Designing an antibody against a thioredoxin-like fold protein

A small protein surface that mixes charged, polar and nonpolar groups poses a chemical problem. A binder has to cover the nonpolar parts while replacing the hydrogen bonds that the polar parts give up when water leaves. Here that surface belongs to a thioredoxin-like fold domain-containing protein from Gammaproteobacteria, and the binder is an antibody Fv. All the structures and binding outcomes below are model predictions, and none comes from an assay.

Target sequence: MQVQLLVTHTDFCIHNLERELDNVGIQYQIDYIEDNPKQVNAYHIRHSPNIFIQGKLIFRYQPSPAELKILLEKESLYQG

Starting antibody: VH: QVQLQESGAELVRPGASVKLSCKASGYTFTDNAMNWVKQRPGQGLEWIGNIIPLLGIINYNQKFKDKATLTVDKSSNTAYIQLSSPTSEDSAVYYCTRTDDGLNYWGQGTTLTVSA VL: DIQLTQSPALMSASPGEKVTMTCSASSSIHRVYWYQQKPRSSPKPWIYLTSSLASGVPARFSGSGSGTSYSLTISSMEAEDAATYYCQQLNSYPYTFGGGTKLELK

The predicted pose of the binder on its target:
């Protein structure tokens, strides 16, 4: 499963999101909005954080732990 | 209260497959990855792999891919490690450990001794 | 695989001395985790997310670092701090450990 966190350098809440993903066991990549203008323009990114799962933009905000787990499980089934 | 209860010490002959268990309680089993860690006497810690119970995904350290088989039984909240064709290099303490801000909850460890 | 190199492998300190040990990563990571282990015991969580102390860890411990360079510091050595300390990364699989720093009371 491919997970990308697209965030600002100043998003101090990213540590909580990282902890939730680590606890579940999900690998993820952190990319910065400031460094990715093409992706920002293509997806009309205006806020932080943004979570892409398997290349799809799933959250434009910080999800709750429950929301994240439900979506991870759902996206895993699509890959299977 | 989170508890990880590992199976008892094992003495096995070379080549005789062995399966160690780790029963979890005190939390929702699918919330966290379960890891296995090896430590030989007087040596450091080696991460063997983990199971992601939420997704049914198993991740192996490549070093252990042909040695260890990780499984889980969700109905009993129990994780297992099976070691194939054990040798003296497999004599070690095996820990199960739950990810929660690092490897935050550890079982007591199971000592495996592979006889010469 | 991300290699973690801990330095020194072995060190001694007298009571009251400042102790610093390091954990270097072969490529950039976002944070490190530290564990304390005493003989015949399971490793104990000690520092998480680079700088946060685990429950029950004395305030004389601190962690810092970023990128490829991380450290654990004891501001004033106590006899009970003699142990082996391991760092670990959870940035990518395999979740590698450092080789450990054994800290002895001098």
């Amino acid at each position: 499963m491919q997970v990308q966190l697209l965030v600002t350098h100043t998003d101090f809440c990213i540590h909580n999101l990282e902890r939730e993903l680590d606890n579940v066991g999900i690998q993820y990549q952190i990319d910065y909005i400031e460094d990715n203008p093409k992706q920002v323009n293509a997806y009309h990114i205006r806020h932080s954080p943004n979570i892409f799962i398997q290349g799809k933009l799933i959250f434009r905000y910080q999800p709750s732990p429950a929301e994240l787990k439900i979506l991870l499980e759902k996206e895993s089934l699509y890959q299977g | 209260q989170v508890q990880l209860q590992e199976s008892g010490a094992e003495l096995v002959r070379p080549g005789a497959s062995v399966k160690l268990s780790c029963k979890a309680s005190g939390y929702t089993f699918t919330d966290n990855a379960m890891n296995w860690v090896k430590q030989r006497p007087g040596q450091g810690l080696e991460w063997i792999g983990n199971i992601i119970p939420l997704l049914g995904i198993i991740n192996y350290n490549q070093k252990f891919k042909d040695k260890a088989t990780l499984t889980v039984d969700k109905s009993s909240n129990t994780a297992y490690i099976q070691l194939s064709s054990p040798t003296s290099e497999d004599s070690a303490v095996y820990y199960c450990t739950r990810t929660d801000d690092g490897l935050n909850y550890w079982g007591q460890g199971t000592t495996l001794t592979v006889s010469a | 695989d991300i290699q973690l190199t801990q330095s020194p492998a072995l060190m001694s300190a007298s009571p009251g001395e400042k102790v610093t040990m390091t954990c270097s990563a072969s490529s950039s990571i976002h944070r490190v985790y530290w564990y304390q282990q005493k003989p015949r015991s399971s490793p104990k969580p000690w520092i998480y997310l680079t700088s946060s102390l685990a429950s029950g860890v004395p305030a004389r411990f601190s962690g810092s670092g970023s990128g490829t360079s991380y450290s654990l510091t004891i501001s004033s050595m106590e006899a009970e701090d003699a142990a082996t300390y391991y760092c670990q990364q959870l940035n990518s699989y395999p979740y590698t450990f450092g080789g450990g720093t054994k800290l002895e009371l001098k």

Residues are numbered sequentially along each chain. Each step mutates the parent sequence, meaning the best design so far, and is compared with it. At the outset, the model cannot place the antibody on the target with confidence.

1. What happens with heavy-chain Asn32→Ile in CDR-H1 and Thr99→Ala in CDR-H3? The pair is predicted to impair binding and is dropped. Both mutations remove a polar group, but with no dependable pose before or after, the loss cannot be traced to a contact.

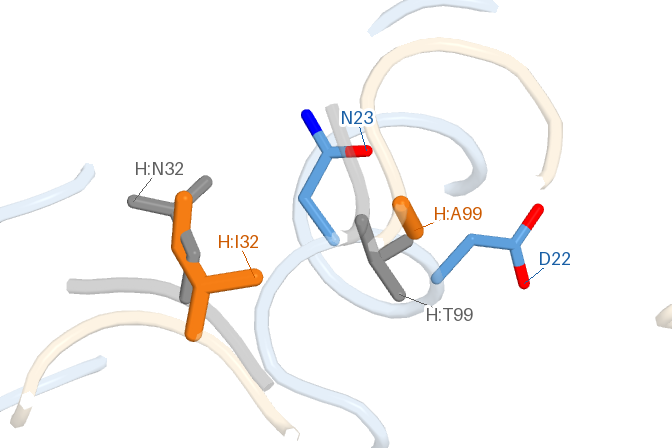
Heavy-chain Asn32→Ile and Thr99→Ala with target Asp22 and Asn23, showing old side chains in gray, new ones in orange and target residues in blue. Only one of the repeated predictions is pictured each time, with dashes for its possible hydrogen bonds; the description keeps to bonds found in a majority of the models.

2. How do light-chain Ser92→Asp and Tyr93→Thr, neighbors in CDR-L3, compare? Predicted binding is about the same, so the parent sequence stays. Contacts do emerge: Thr93 rests against the target's Gln27 and makes hydrogen bonds to it, one through its backbone, while Asp92 grazes the same residue. This small polar foothold is apparently not enough.

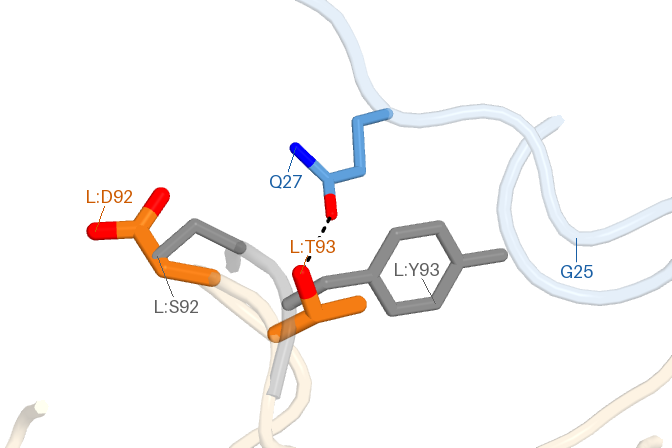
Light-chain Ser92→Asp and Tyr93→Thr with target Gly25 and Gln27.

3. What follows from heavy-chain Ile52→Phe in CDR-H2 and Asp101→Glu in CDR-H3, together with light-chain Ser92→Tyr? The variant comes out behind in the prediction. It adds two aromatic rings and lengthens an acid, yet its placement remains too uncertain to show which change matters.

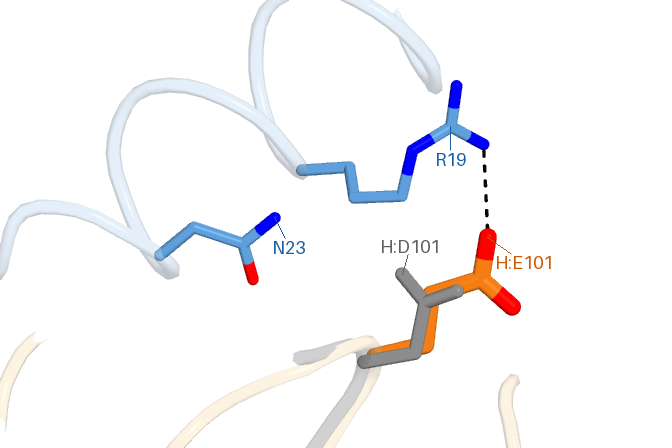
Heavy-chain Asp101→Glu with target Arg19 and Asn23.

4. Suppose heavy-chain Ile52→Phe comes instead with heavy-chain Asp101→Asn and light-chain Tyr93→Leu? The result is a predicted loss, again without a reliable pose. Phe52 is common to this step and the previous one, which casts suspicion on it, but heavy-chain position 101 also changes in both.

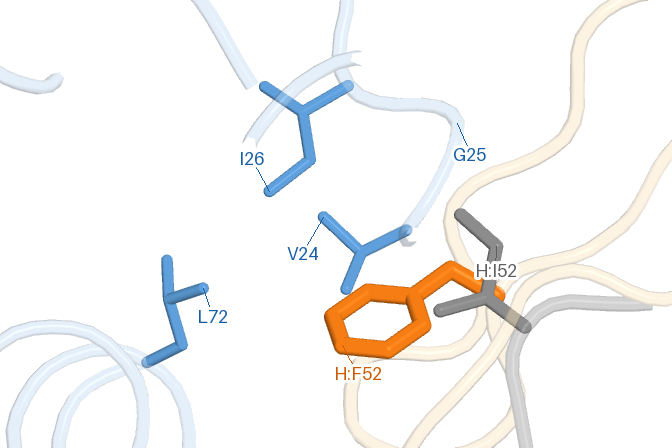
Heavy-chain Ile52→Phe with target Val24, Gly25, Ile26 and Leu72.

5. How does heavy-chain Leu54→Phe in CDR-H2 fare alongside heavy-chain Asp101→Glu? This design is predicted to bind worse. Each mutation keeps the general character of its side chain while enlarging it, and no settled interface is available to explain the result.

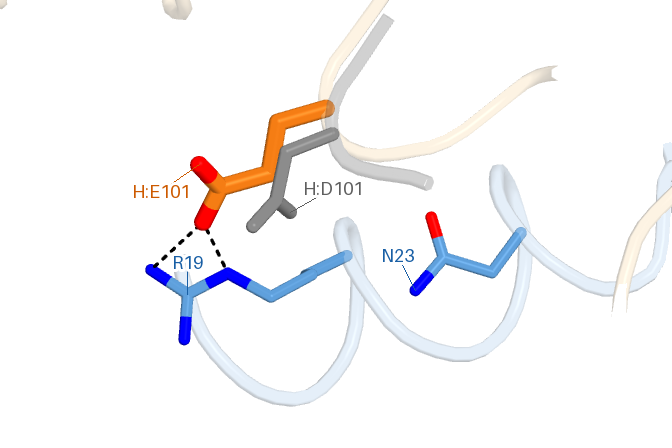
Heavy-chain Asp101→Glu with target Arg19 and Asn23.

6. What is the effect of heavy-chain Leu55→Gln in CDR-H2 with light-chain Tyr93→Asp? The prediction is essentially unchanged, and neither mutation is kept. Trading two largely hydrophobic side chains for more polar ones leaves the antibody's position unresolved.

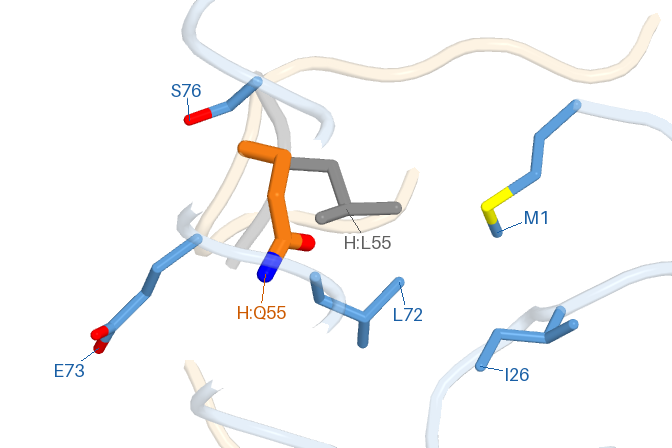
Heavy-chain Leu55→Gln with target Ile26, Leu72, Glu73 and Ser76.

7. What about heavy-chain Asp31→Ser in CDR-H1 with heavy-chain Leu55→Phe? Together they are predicted to impair binding. One removes a negative charge and the other adds a ring, but there are still no trustworthy contacts to judge them by.

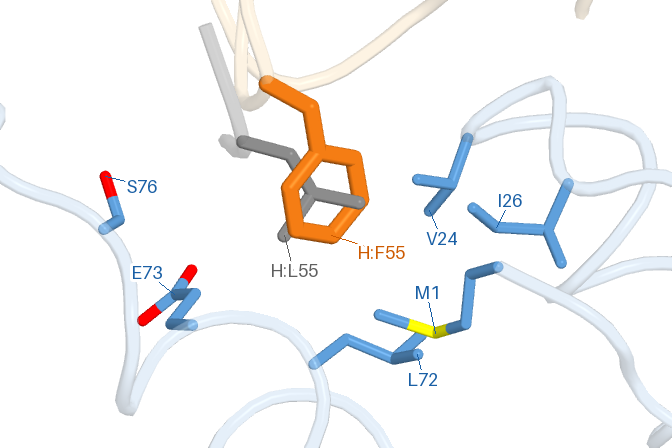
Heavy-chain Leu55→Phe with target Val24, Ile26, Leu72, Glu73 and Ser76.

8. Where does heavy-chain Ala33→Arg in CDR-H1 lead, combined with light-chain Tyr33→His in CDR-L1 and Ser92→Arg? It leads to a predicted loss. The two arginines bring positive charge that could pair with acids on the target, but the model finds no convincing arrangement in which they do.

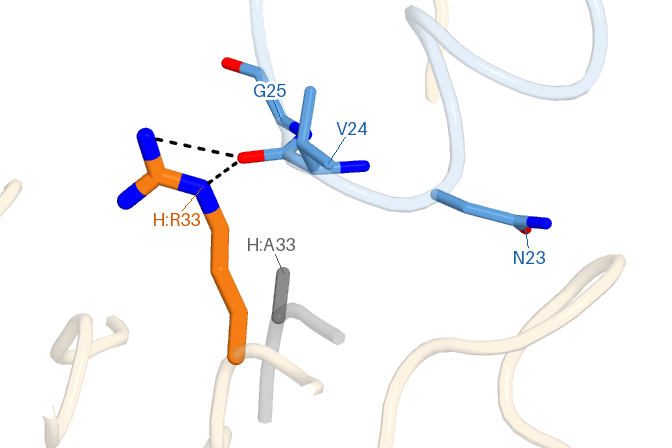
Heavy-chain Ala33→Arg with target Asn23, Val24 and Gly25.

9. How does heavy-chain Ala33→Phe do with light-chain Arg31→Lys in CDR-L1 and Tyr93→Arg? The trio comes out behind in the prediction, and the original parent sequence remains. Phenylalanine adds bulk with no side-chain hydrogen bonding, though the uncertain pose keeps this from being an explanation.

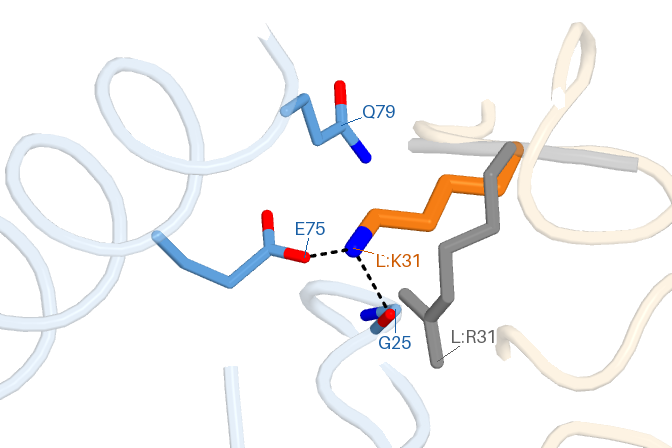
Light-chain Arg31→Lys with target Gly25, Glu75 and Gln79, the old binder laid onto the new pose.

10. What results from heavy-chain Ala33→Gln with light-chain Asn91→Gly in CDR-L3? The pair is predicted to improve binding greatly and becomes the parent sequence. The antibody now has a defined position at the end of a target helix and the loop that follows. Heavy-chain Gln33 hydrogen-bonds to the backbone of the target's Asp22, makes a backbone-to-backbone bond with Asn23, and lies against Val24 and Gly25. Carbonyls at a helix end often lack partners, so a glutamine amide plausibly suits this spot. Light-chain Gly91 only brushes the target's Gln27, but it may make room or let its loop relax, so the credit belongs to the pair.

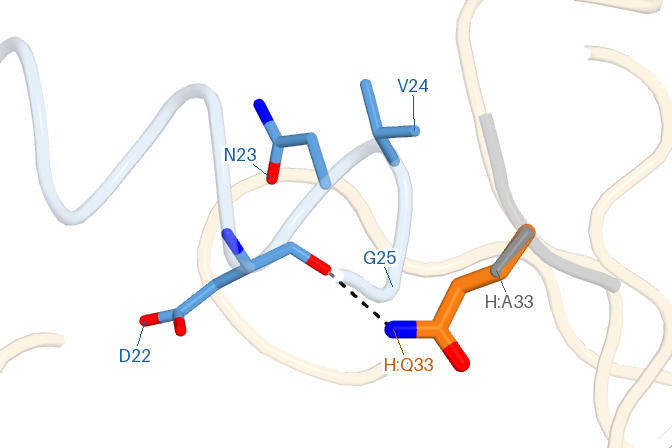
Heavy-chain Ala33→Gln with target Asp22, Asn23, Val24 and Gly25.

11. What comes of heavy-chain Ile52→Trp with light-chain Arg31→His and Gly91→Tyr? This is a large predicted loss, and the defined pose disappears. In the parent sequence, heavy-chain Ile52 sits against the target's Val24 and Gly25, while light-chain Arg31 forms salt bridges with the target's Glu18 and Asp22 and a hydrogen bond with Tyr28. Histidine is shorter and mostly uncharged, so it is unlikely to replace that network. The two large rings may also crowd the interface.

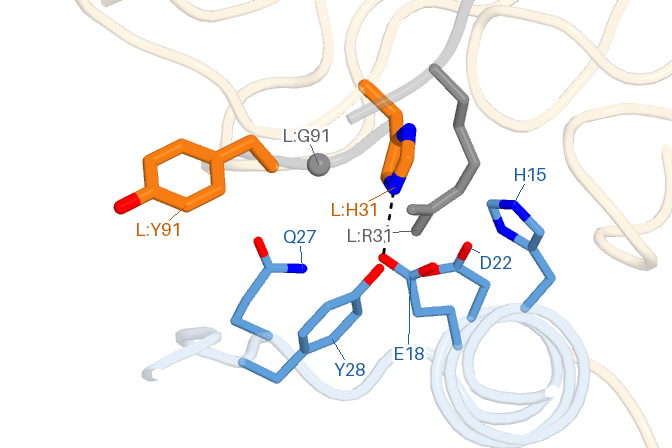
Light-chain Arg31→His and Gly91→Tyr with target His15, Glu18, Asp22, Gln27 and Tyr28.

12. How does the design respond to heavy-chain Leu55→Gly and light-chain Tyr93→Phe? It is predicted to bind worse. Heavy-chain Leu55 covers the target's Ile26 and Leu72, whereas glycine scarcely reaches Leu72 and Ser76, and neighboring heavy-chain Leu54 loses the target's Val24. Light-chain Phe93 keeps its contacts with the target's Gln27 but, lacking a hydroxyl, gives up the bond to the Gly25 backbone. Either the lost hydrophobic cover or the lost bond could contribute.

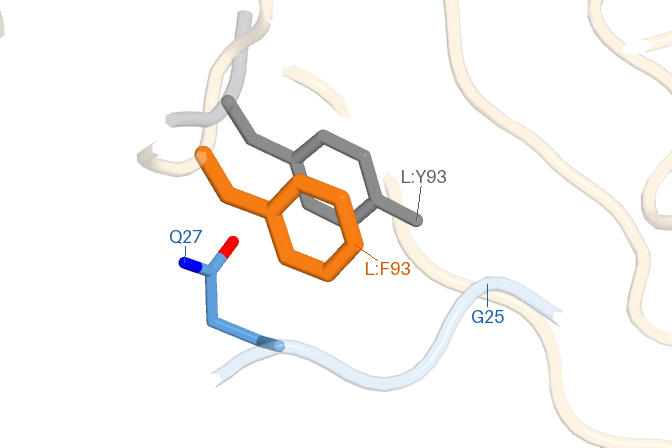
Light-chain Tyr93→Phe with target Gly25 and Gln27.

13. And if light-chain Tyr93→Phe is paired with heavy-chain Asp101→Gly? The prediction comes out about level, and the parent sequence stands. The bond to the target's Gly25 is lost again, which suggests that removing heavy-chain Leu55 is the costlier change in step 12. Heavy-chain Gly101 keeps the backbone bond to the target's Asn23 but loses aspartate's salt bridge to Arg19. Heavy-chain Asp100 takes over that bridge, probably cushioning the change.

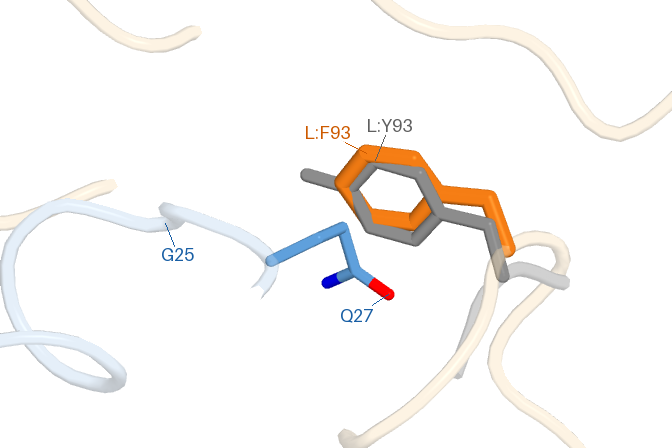
Light-chain Tyr93→Phe with target Gly25 and Gln27.

14. What do light-chain Gly91→Thr and Tyr95→His, both in CDR-L3, do? They come out ahead in the prediction and enter the parent sequence. Their own contacts do not explain why: Thr91 grazes the target's Gln27 much as glycine does, and His95 loses tyrosine's faint touch on Gly25 and Gln27. The effect may be indirect, since light-chain His30 in CDR-L1 leaves the target's Ile30 to pack against Tyr28 and hydrogen-bond with it.

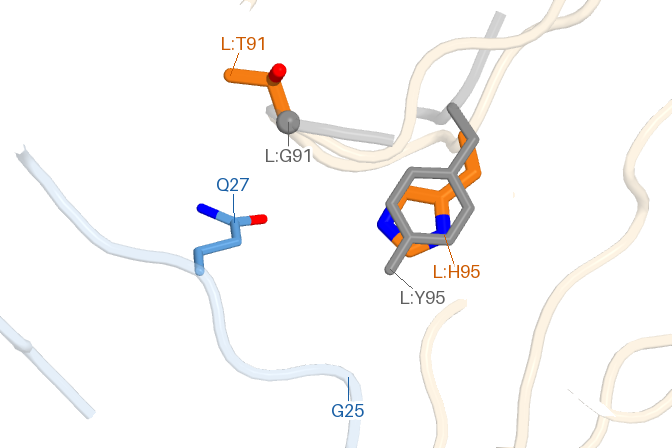
Light-chain Gly91→Thr and Tyr95→His with target Gly25 and Gln27.

15. How do heavy-chain Asp101→Pro, light-chain Leu49→Ile in CDR-L2 and light-chain Ser92→Phe work out? They are predicted to impair binding and are set aside. Heavy-chain Pro101 still touches the target's Arg19 but has neither the charge for a salt bridge nor a backbone NH to offer Asn23. Heavy-chain Asp100 also loses its bond to that asparagine. Light-chain Ile49 extends its packing from the target's Arg19 to His15 and Glu18, while light-chain Phe92 only skims Gln27. The added packing seems too little to repay the lost polar contacts.

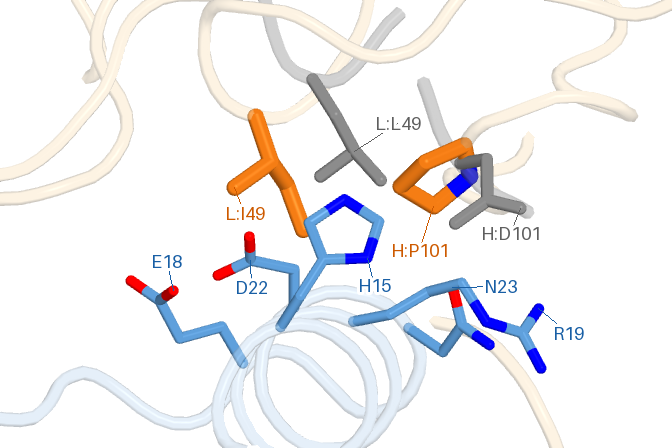
Heavy-chain Asp101→Pro and light-chain Leu49→Ile with target His15, Glu18, Arg19, Asp22 and Asn23.

16. What is the outcome of heavy-chain Leu54→Trp with light-chain Tyr33→Asp? The variant falls far behind in the prediction. Heavy-chain Trp54 keeps leucine's contacts with the target's Val24 and Lys69, adds Ile26, Leu72 and Glu73, and bonds to the Val24 backbone. However, heavy-chain Gln33 and Ile52 both lose their packing on Val24. Light-chain Asp33 drops tyrosine's hydrogen bond to the target's Asp22 and may repel that acid. A mutation can therefore gain contacts while the design as a whole declines.

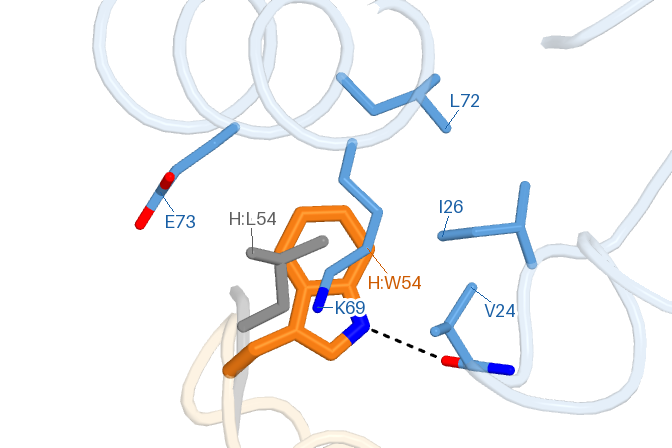
Heavy-chain Leu54→Trp with target Val24, Ile26, Lys69, Leu72 and Glu73.

17. What happens with light-chain Tyr33→Trp and Leu90→Ile, the latter in CDR-L3? The design is predicted to bind worse and is not kept. Light-chain Ile90 presses more closely on the target's Asp22 than leucine does, but Trp33 makes only glancing contact where tyrosine makes a hydrogen bond. Covering a carboxylate while removing its partner is usually costly. With step 16, this suggests that the tyrosine hydroxyl matters, though neither step isolates it.

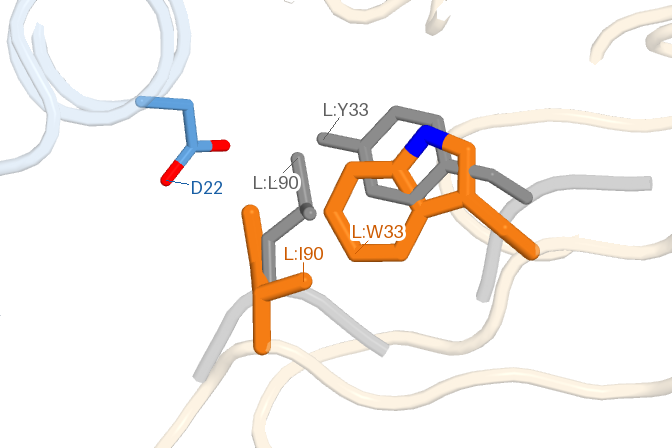
Light-chain Tyr33→Trp and Leu90→Ile with target Asp22.

18. How do heavy-chain Thr99→Pro and Asp101→Trp fare with the reversion light-chain His95→Tyr? They give a predicted gain and are carried forward. Heavy-chain Pro99 packs against the target's Asp22 and Asn23, which threonine only brushes, and may stiffen CDR-H3. Heavy-chain Trp101 gives up the salt bridge and backbone bond but spreads across the target's His15, Asn16 and Arg19, while heavy-chain Asp100 picks up the bridge to Arg19. The same polar contacts are lost at position 101 in step 15, so the broad ring and the replacement bridge may make the difference. Light-chain Tyr95 just touches the target's Gly25, and the three mutations cannot be credited separately.

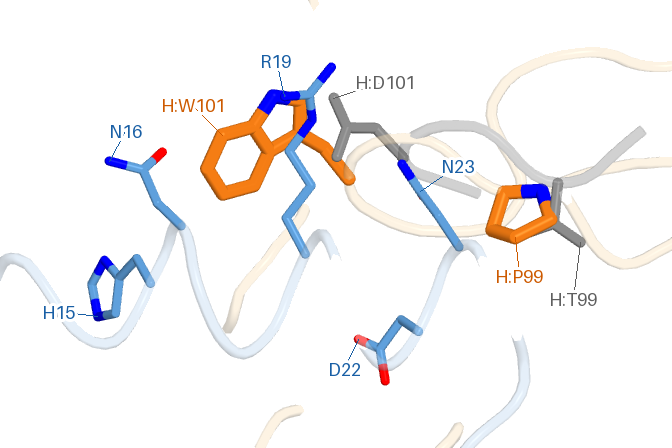
Heavy-chain Thr99→Pro and Asp101→Trp with target His15, Asn16, Arg19, Asp22 and Asn23.

The design from step 18 is the best overall. It has a confidently modelled interface and is predicted to bind far better than the start, from which it differs by heavy-chain Ala33→Gln, Thr99→Pro and Asp101→Trp and light-chain Asn91→Thr.

Final antibody: VH: QVQLQESGAELVRPGASVKLSCKASGYTFTDNQMNWVKQRPGQGLEWIGNIIPLLGIINYNQKFKDKATLTVDKSSNTAYIQLSSPTSEDSAVYYCTRPDWGLNYWGQGTTLTVSA VL: DIQLTQSPALMSASPGEKVTMTCSASSSIHRVYWYQQKPRSSPKPWIYLTSSLASGVPARFSGSGSGTSYSLTISSMEAEDAATYYCQQLTSYPYTFGGGTKLELK

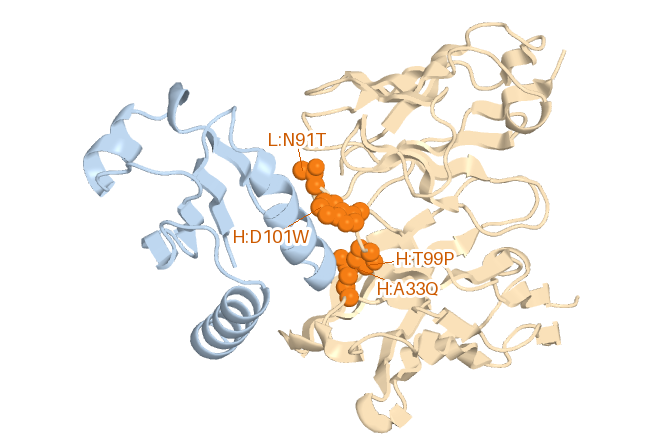
The whole final complex, with the target in pale blue, the binder in pale orange and the side chains that differ from the start as orange spheres.

The predictions favor a binder centered on the target's helix end and loop, from Asp22 to Gly25. Heavy-chain Gln33 supplies an amide for the exposed backbone, with compact heavy-chain Asn32, Ile52 and Pro99 packed around this stretch. Light-chain Tyr33 gives the target's Asp22 a hydrogen-bond donor. Farther along, light-chain Tyr93 meets the target's Gly25 and Gln27, although its hydroxyl appears dispensable, and light-chain His30 meets Tyr28 and Ile30.

Around this center, the predictions favor complementary charges: light-chain Arg31 for the target's Glu18, heavy-chain Asp100 for Arg19 and heavy-chain Asp31 for Lys69. Once Arg19 has its partner, a broad aromatic at heavy-chain 101 suits the helix face. Leucines at heavy-chain 54 and 55 provide moderate hydrophobic cover from the target's Val24 toward Glu73 and Ser76.

The predictions disfavor designs that put large rings at heavy-chain 52 or 54, strip the side chain from heavy-chain 55, replace light-chain Arg31 or Tyr33, or leave the target's Arg19 without an acid. Each of these warnings rests on mutations made in combination, so they are inferences about individual positions.